Engineer: A phenylalanine in the last helix of the target, a bacterial BrnT family toxin, sits at the centre of this site.

The target sequence is: MKFEWDESKRLSNIRKHGIDFSDVPVVFNGLIVTVEDERFDYGEQRFVTFGLLQGYLVAVVHTESYDYIRIISTRKATKNEQKTYFEQI

The starting 90-residue minibinder is: GREVMEYLIRESGVEISESLRRHLLEEAEKVPIETPEDALRFLREAHVKYVEKLMKPDISDEEFYRISGEAARFAEAAHKIIEAAIRAAQ

Predicted starting complex, target first:
Amino acid sequence: MKFEWDESKRLSNIRKHGIDFSDVPVVFNGLIVTVEDERFDYGEQRFVTFGLLQGYLVAVVHTESYDYIRIISTRKATKNEQKTYFEQI
Amino acid sequence: GREVMEYLIRESGVEISESLRRHLLEEAEKVPIETPEDALRFLREAHVKYVEKLMKPDISDEEFYRISGEAARFAEAAHKIIEAAIRAAQ
């Protein structure tokens, strides 16, 4: 599985959330919960994956294709999202 | 089941804090752990206790994030420990 992202989005994610996309791929090697992101019509299928980054839970917004994941944004999971995560694993 | 849990932690290769290791072994001493099913039940019960703490309606933000961090590290360790238990039984 390969990972890619828009460089300007990587920089803005650091400014907004303190999270660098380059650290995010490791999240997908752990215990994850993935849901389809149906909040908007993005013109493409998007997902939110919840998993662990350096001891805390994050929400990774991404797309998927056959052999790669494009990371769109990453933020800390909300309390409710964390509660749901721990109930599901 | 202290001795079995200590063996499984070692065989799993998991890196856990000394405080978590001590807590797990102290709790494991209180119950028999002989089979992979025993190990799974023990670790699932510990997980449930984390979830109960996180669900308390009066939990502060600071306490919530502290406990959720602990629960996260425990969950990853537990996964590896159960894998080791399954391997040891084969």

How do they meet?

Analyst: Every structure and outcome here is computed rather than measured. Binder helices 3 and 4 surround that phenylalanine, Phe86, and helix 4 also reaches the target's Leu31 and Leu52. Each variant is compared with the reference, the best design so far, and its substitutions carry forward only if it ranks higher.

Engineer: What does I59E+G69T do?

Analyst: It is expected to hurt badly. The binder's loop residue Ile59 only grazes target Lys79, as Gly69 in helix 4 does target Gly55. The variant cannot be placed reliably, and these marginal contacts don't explain why.

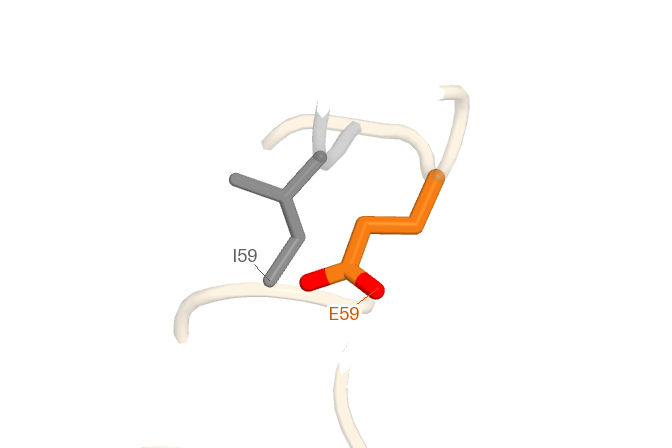
I59E is overlaid on the reference pose, old side chain gray and new orange, with no target residue (blue in other close-ups) near enough to draw. Only one of the repeated predictions is pictured each time, with dashes for its possible hydrogen bonds; the discussion ignores those that don't recur across predictions.

Engineer: And I59T+Y65F?

Analyst: That pair is predicted to be neutral. Thr59 stays at the fringe, while Phe65 in helix 4 settles against target Lys79 and Gln82, which the tyrosine only brushes.

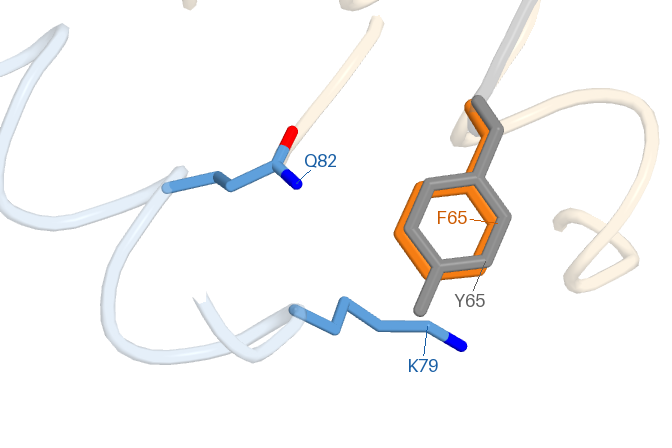
Y65F is shown with target Lys79 and Gln82.

Engineer: What about H47Y, in helix 3?

Analyst: It ranks higher and becomes the reference. Like histidine, tyrosine lies against target Phe86 and Ile89 and hydrogen-bonds to the Phe86 backbone, though its larger ring may suit this nonpolar patch better. Elsewhere, binder Glu76 gains a hydrogen bond to the backbone of target Leu31, and binder Arg44 loses its bond to target Ile89.

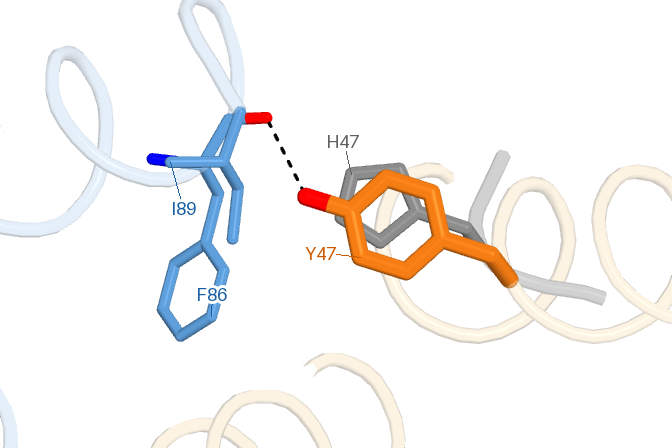
H47Y appears beside target Phe86 and Ile89.

Engineer: Further along that helix, how does L54Y+M55E fare?

Analyst: The calculation strongly disfavors it. Leu54 rests on target Phe86, whereas Tyr54 finds no lasting partner. Glu55 forms a salt bridge with target Lys83 but gives up methionine's contact with target Glu87. Lost nonpolar packing may outweigh the new charge pair, though neither substitution is isolated.

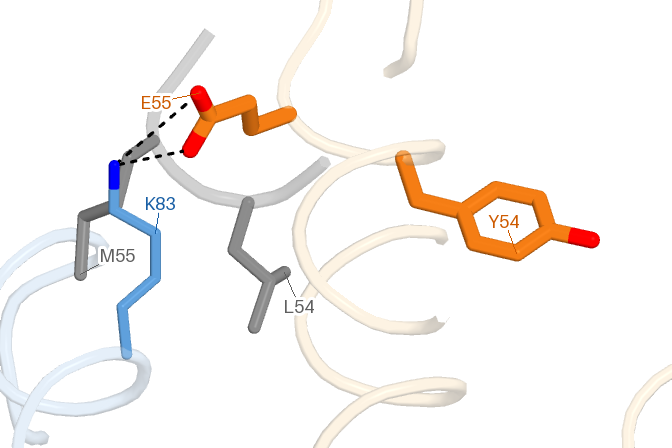
L54Y+M55E is shown with target Lys83, the old binder overlaid on the new pose.

Engineer: What happens with P57S+S68V?

Analyst: It is predicted to improve binding, so both substitutions join H47Y in the reference. Loop position 57 has no stable target contact either way. In helix 4, Val68 trades serine's hydrogen bond to target Gln82 for packing against it, and still touches Phe86. A nonpolar side chain plausibly suits that ring's surroundings, but Ser57 could also contribute.

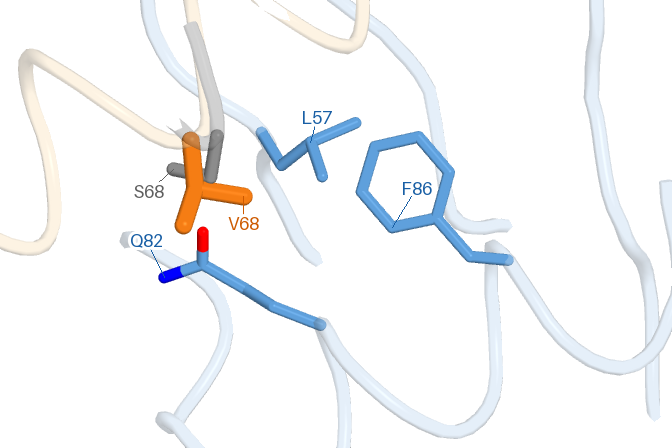
S68V is drawn among target Leu57, Gln82 and Phe86.

Engineer: And R44M+M55F, both in helix 3?

Analyst: This variant ranks far lower, with no dependable binding arrangement. In the reference, Arg44 touches target Glu87 and again hydrogen-bonds to the Ile89 backbone, while Met55 lies along target Lys79 and Lys83. Either losing that bond or replacing a flexible chain with a rigid ring could be responsible.

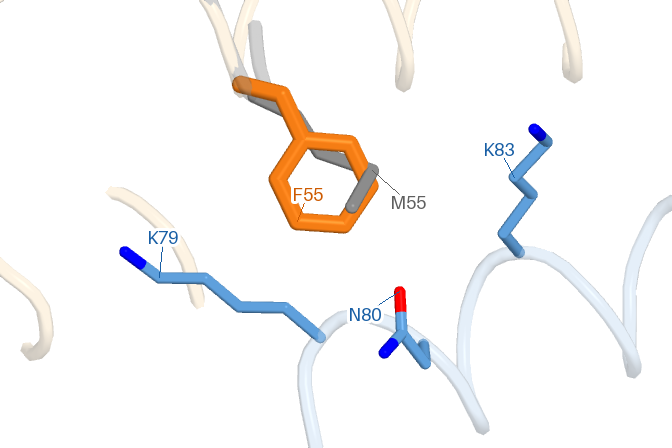
M55F is shown with target Lys79, Asn80 and Lys83.

Engineer: How about R66L+H79V, in helix 4?

Analyst: The ranking hardly moves. Leu66 meets target Tyr56, which arginine only skims, while Val79 keeps histidine's contact with target Leu31 but loses Ile89. Gain and loss may cancel.

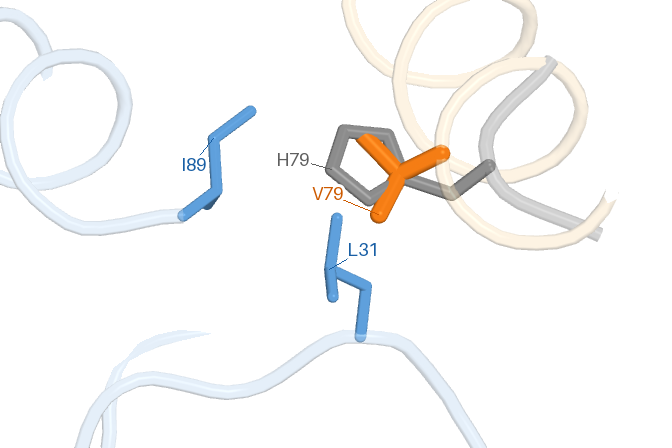
H79V appears with target Leu31 and Ile89.

Engineer: What does A72V do, midway along helix 4?

Analyst: It is expected to make little difference. Ala72 touches target Leu57, and valine also reaches Leu52, Tyr85 and Phe86. This hydrophobic pocket seems to accept the extra bulk without rewarding it.

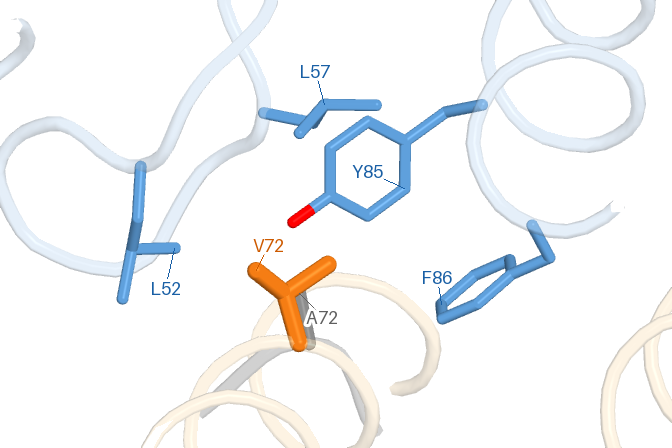
A72V is drawn among target Leu52, Leu57, Tyr85 and Phe86.

Engineer: And A72Y?

Analyst: That is predicted to be highly deleterious. Tyrosine contacts target Gly51, Leu52, Leu57 and Tyr85 and hydrogen-bonds to the Leu31 and Leu52 backbones. However, binder Ala71 leaves Phe86, and binder Glu62 loses its hydrogen bond to target Tyr56 and salt bridge to Lys76. The large ring probably displaces helix 4.

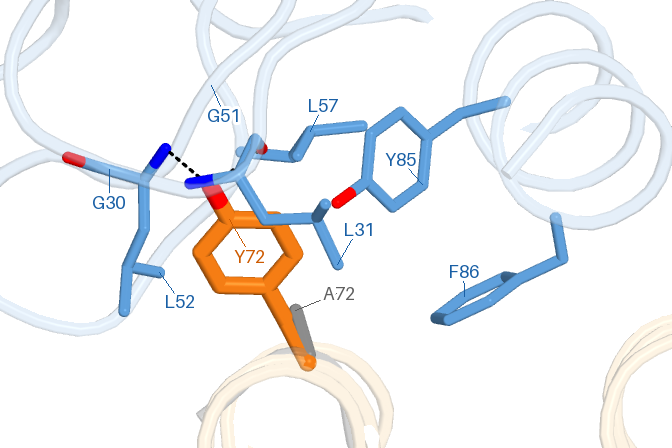
A72Y is shown with target residues including Leu31, Leu52, Leu57 and Tyr85.

Engineer: Where does Y47Q+R73K land?

Analyst: About level with the reference. Gln47 keeps target Phe86 but not Ile89, and Lys73 in helix 4 retains little of arginine's contact with target Leu52. Binder Glu62 loses its polar links here too, so their loss alone is unlikely to explain A72Y.

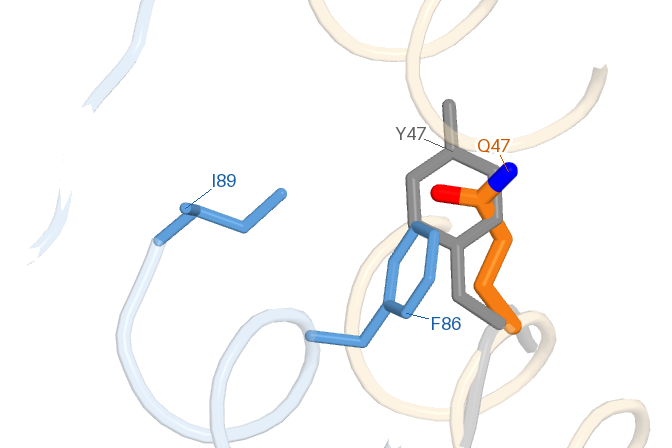
Y47Q appears beside target Phe86 and Ile89.

Engineer: What about Y47M?

Analyst: The calculation has no real preference. Methionine also holds target Phe86 and lets go of Ile89, suggesting that position 47 needs no aromatic ring in this reference.

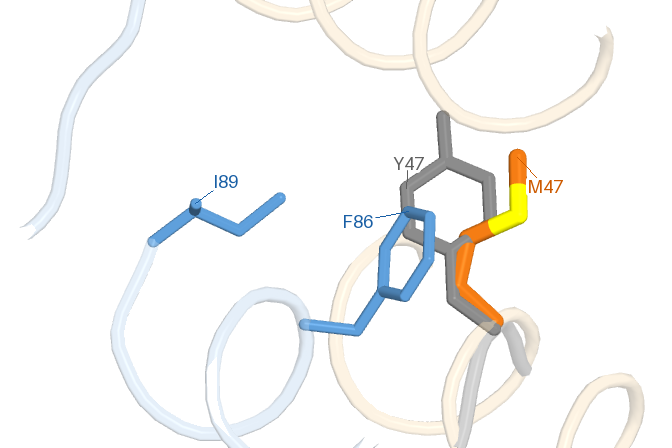
Y47M is shown with target Phe86 and Ile89.

Engineer: How does V68N+A72L compare?

Analyst: It is predicted to impair binding severely. Asn68 hydrogen-bonds to target Gln82 but abandons valine's packing on Phe86. Leu72 spreads beyond target Leu57 to Leu52, Tyr56, Tyr85 and Phe86, while binder Ala71 and Glu62 lose the same contacts as with A72Y. Polarity at 68, crowding at 72, or both may be at fault.

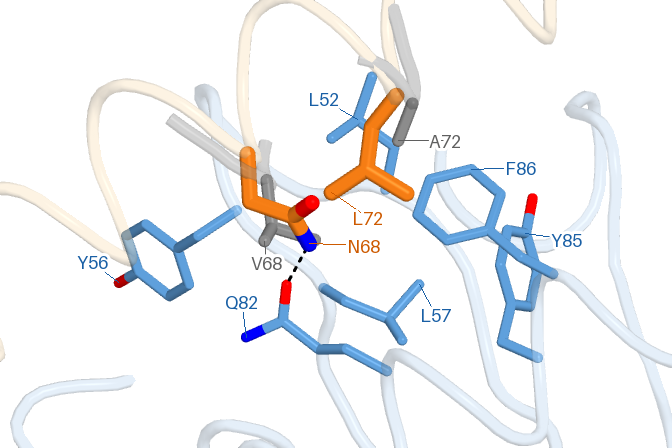
V68N+A72L is drawn with target Leu52, Tyr56, Leu57, Gln82, Tyr85 and Phe86.

Engineer: And Y65E+A75K, also in helix 4?

Analyst: It is heavily disfavored, and the modelled placement is unreliable. In the reference, Tyr65 leans on target Tyr56, and Ala75 lightly touches target Leu31, Phe86 and Ile89. Charges may be costly beside these largely nonpolar groups, though the two effects can't be separated.

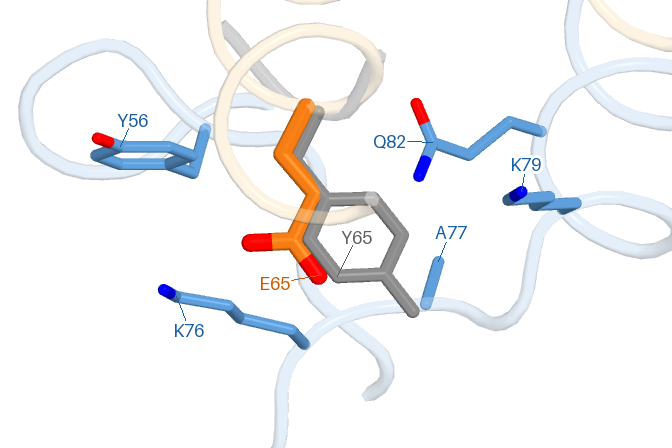
Y65E is overlaid on the reference pose with target Tyr56, Lys76, Ala77, Lys79 and Gln82.

Engineer: What comes of D61E+E70L, in the same helix?

Analyst: Predicted binding is essentially unchanged. Glu61 keeps the charge but loses aspartate's salt bridge to target Lys79, and Leu70 drops a faint contact with target Gly55. Neither interaction appears essential.

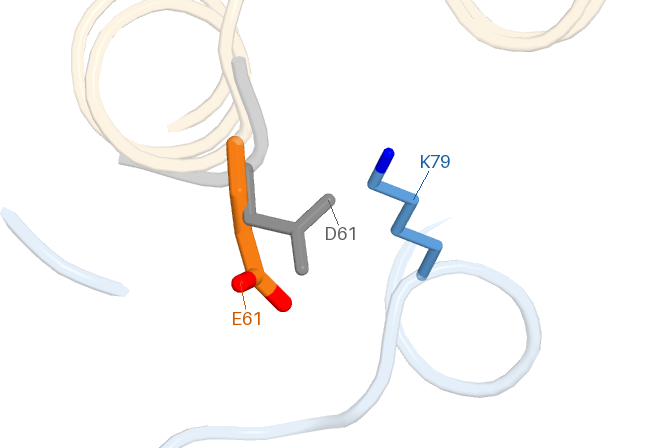
D61E appears with target Lys79.

Engineer: What about the charge reversal E45K, in helix 3?

Analyst: It is expected neither to help nor to hurt. Neither side chain engages the target steadily, which probably explains the indifference.

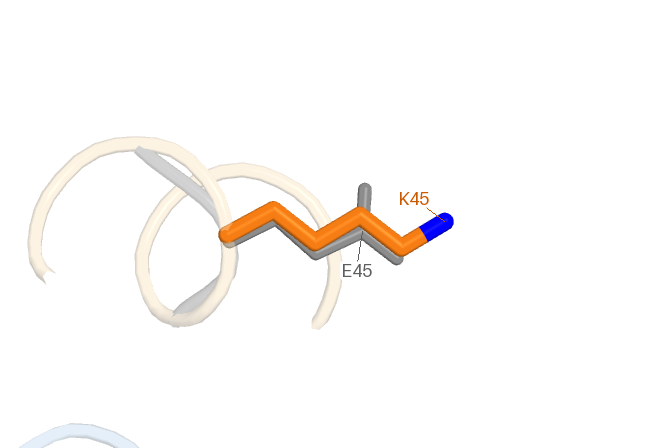
E45K is shown with no target residue near enough to draw.

Engineer: Back in helix 4, how does A71L do?

Analyst: It ranks about the same. Alanine already reaches target Phe86, and leucine keeps that contact without finding another partner.

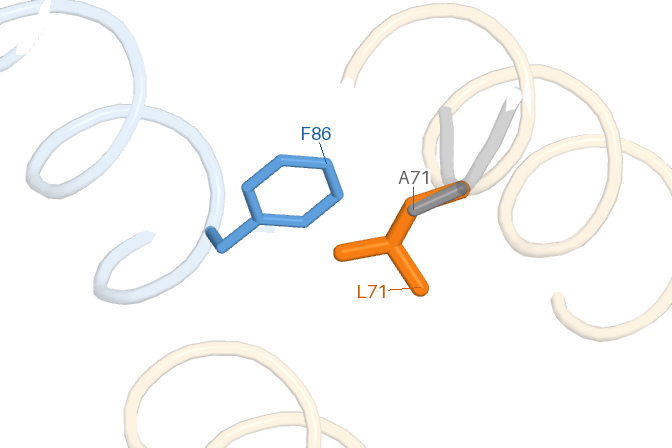
A71L is drawn beside target Phe86.

Engineer: And F64G?

Analyst: It is predicted to be neutral. Removing this helix 4 ring ends its packing against target Lys79, so that contact seems dispensable. Glycine generally destabilizes helices, but no clear penalty emerges here.

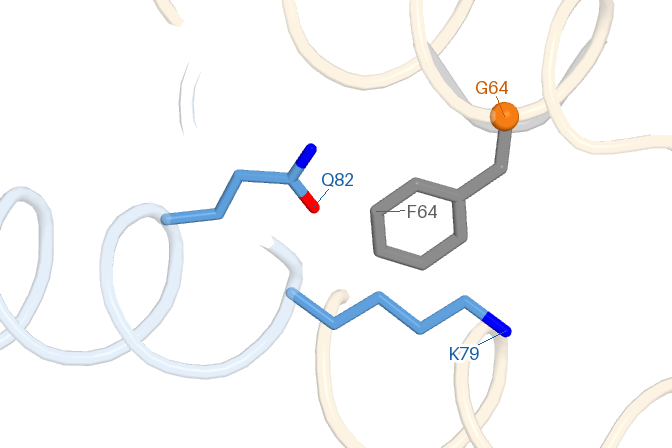
F64G appears with target Lys79 and Gln82.

Engineer: What does D61Q do?

Analyst: The calculation neither favors nor disfavors it. Uncharged glutamine loses both the packing and the salt bridge with target Lys79. That agrees with the Glu61 variant, perhaps because water competes well for these charges.

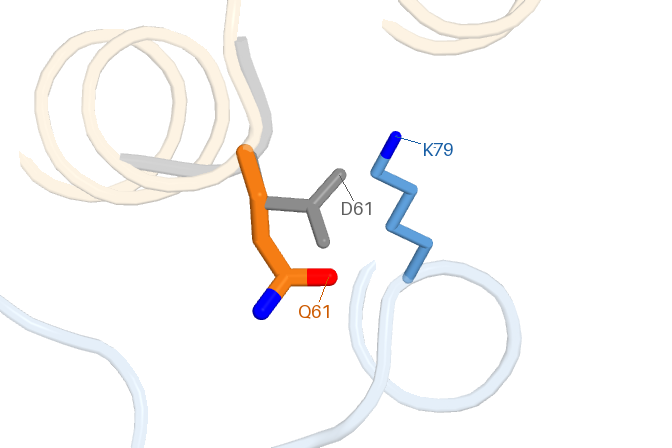
D61Q is shown with target Lys79.

Engineer: Which design is best overall?

Analyst: H47Y+P57S+S68V ranks far higher than the start, and its interface is predicted with confidence.

Its sequence is: GREVMEYLIRESGVEISESLRRHLLEEAEKVPIETPEDALRFLREAYVKYVEKLMKSDISDEEFYRIVGEAARFAEAAHKIIEAAIRAAQ

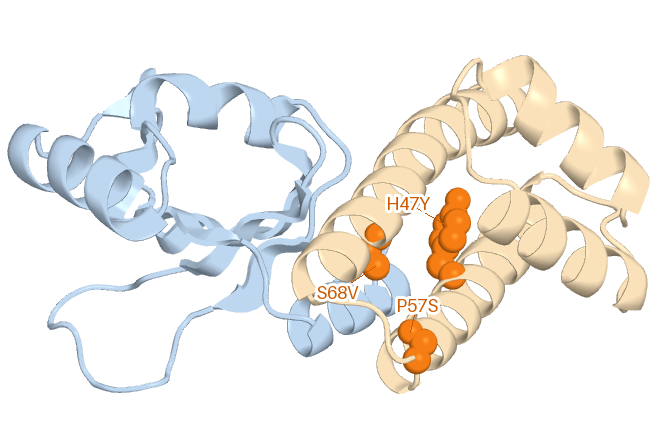
The final complex shows the target in pale blue and the binder in pale orange, with the H47Y+P57S+S68V side chains as orange spheres.

Engineer: So what does this target want from a binder?

Analyst: The predictions favor nonpolar cover around target Phe86, supplied by binder Tyr47, Val48, Val51, Val68 and Ala71. Tyrosine outranks histidine at 47, although methionine and glutamine are tolerated in the later reference. Compact, hydrophobic valine is favored at 68, at least alongside Ser57. Position 71 accepts alanine or leucine, while 72 does best with alanine or valine.

Around that centre, binder Arg44 and Glu76 hydrogen-bond to the target backbone, Met55 lies along target lysines, and Tyr65 meets target Tyr56. The contacts from binder positions 61 and 64 to target Lys79 each look optional.

The predictions argue against tyrosine at 72. Less certainly, because the substitutions come in pairs, they discourage asparagine at 68 with leucine at 72, charges at 65 and 75, and the combinations I59E+G69T, L54Y+M55E and R44M+M55F. Added contacts alone are not expected to help, especially when they disturb the fit around Phe86.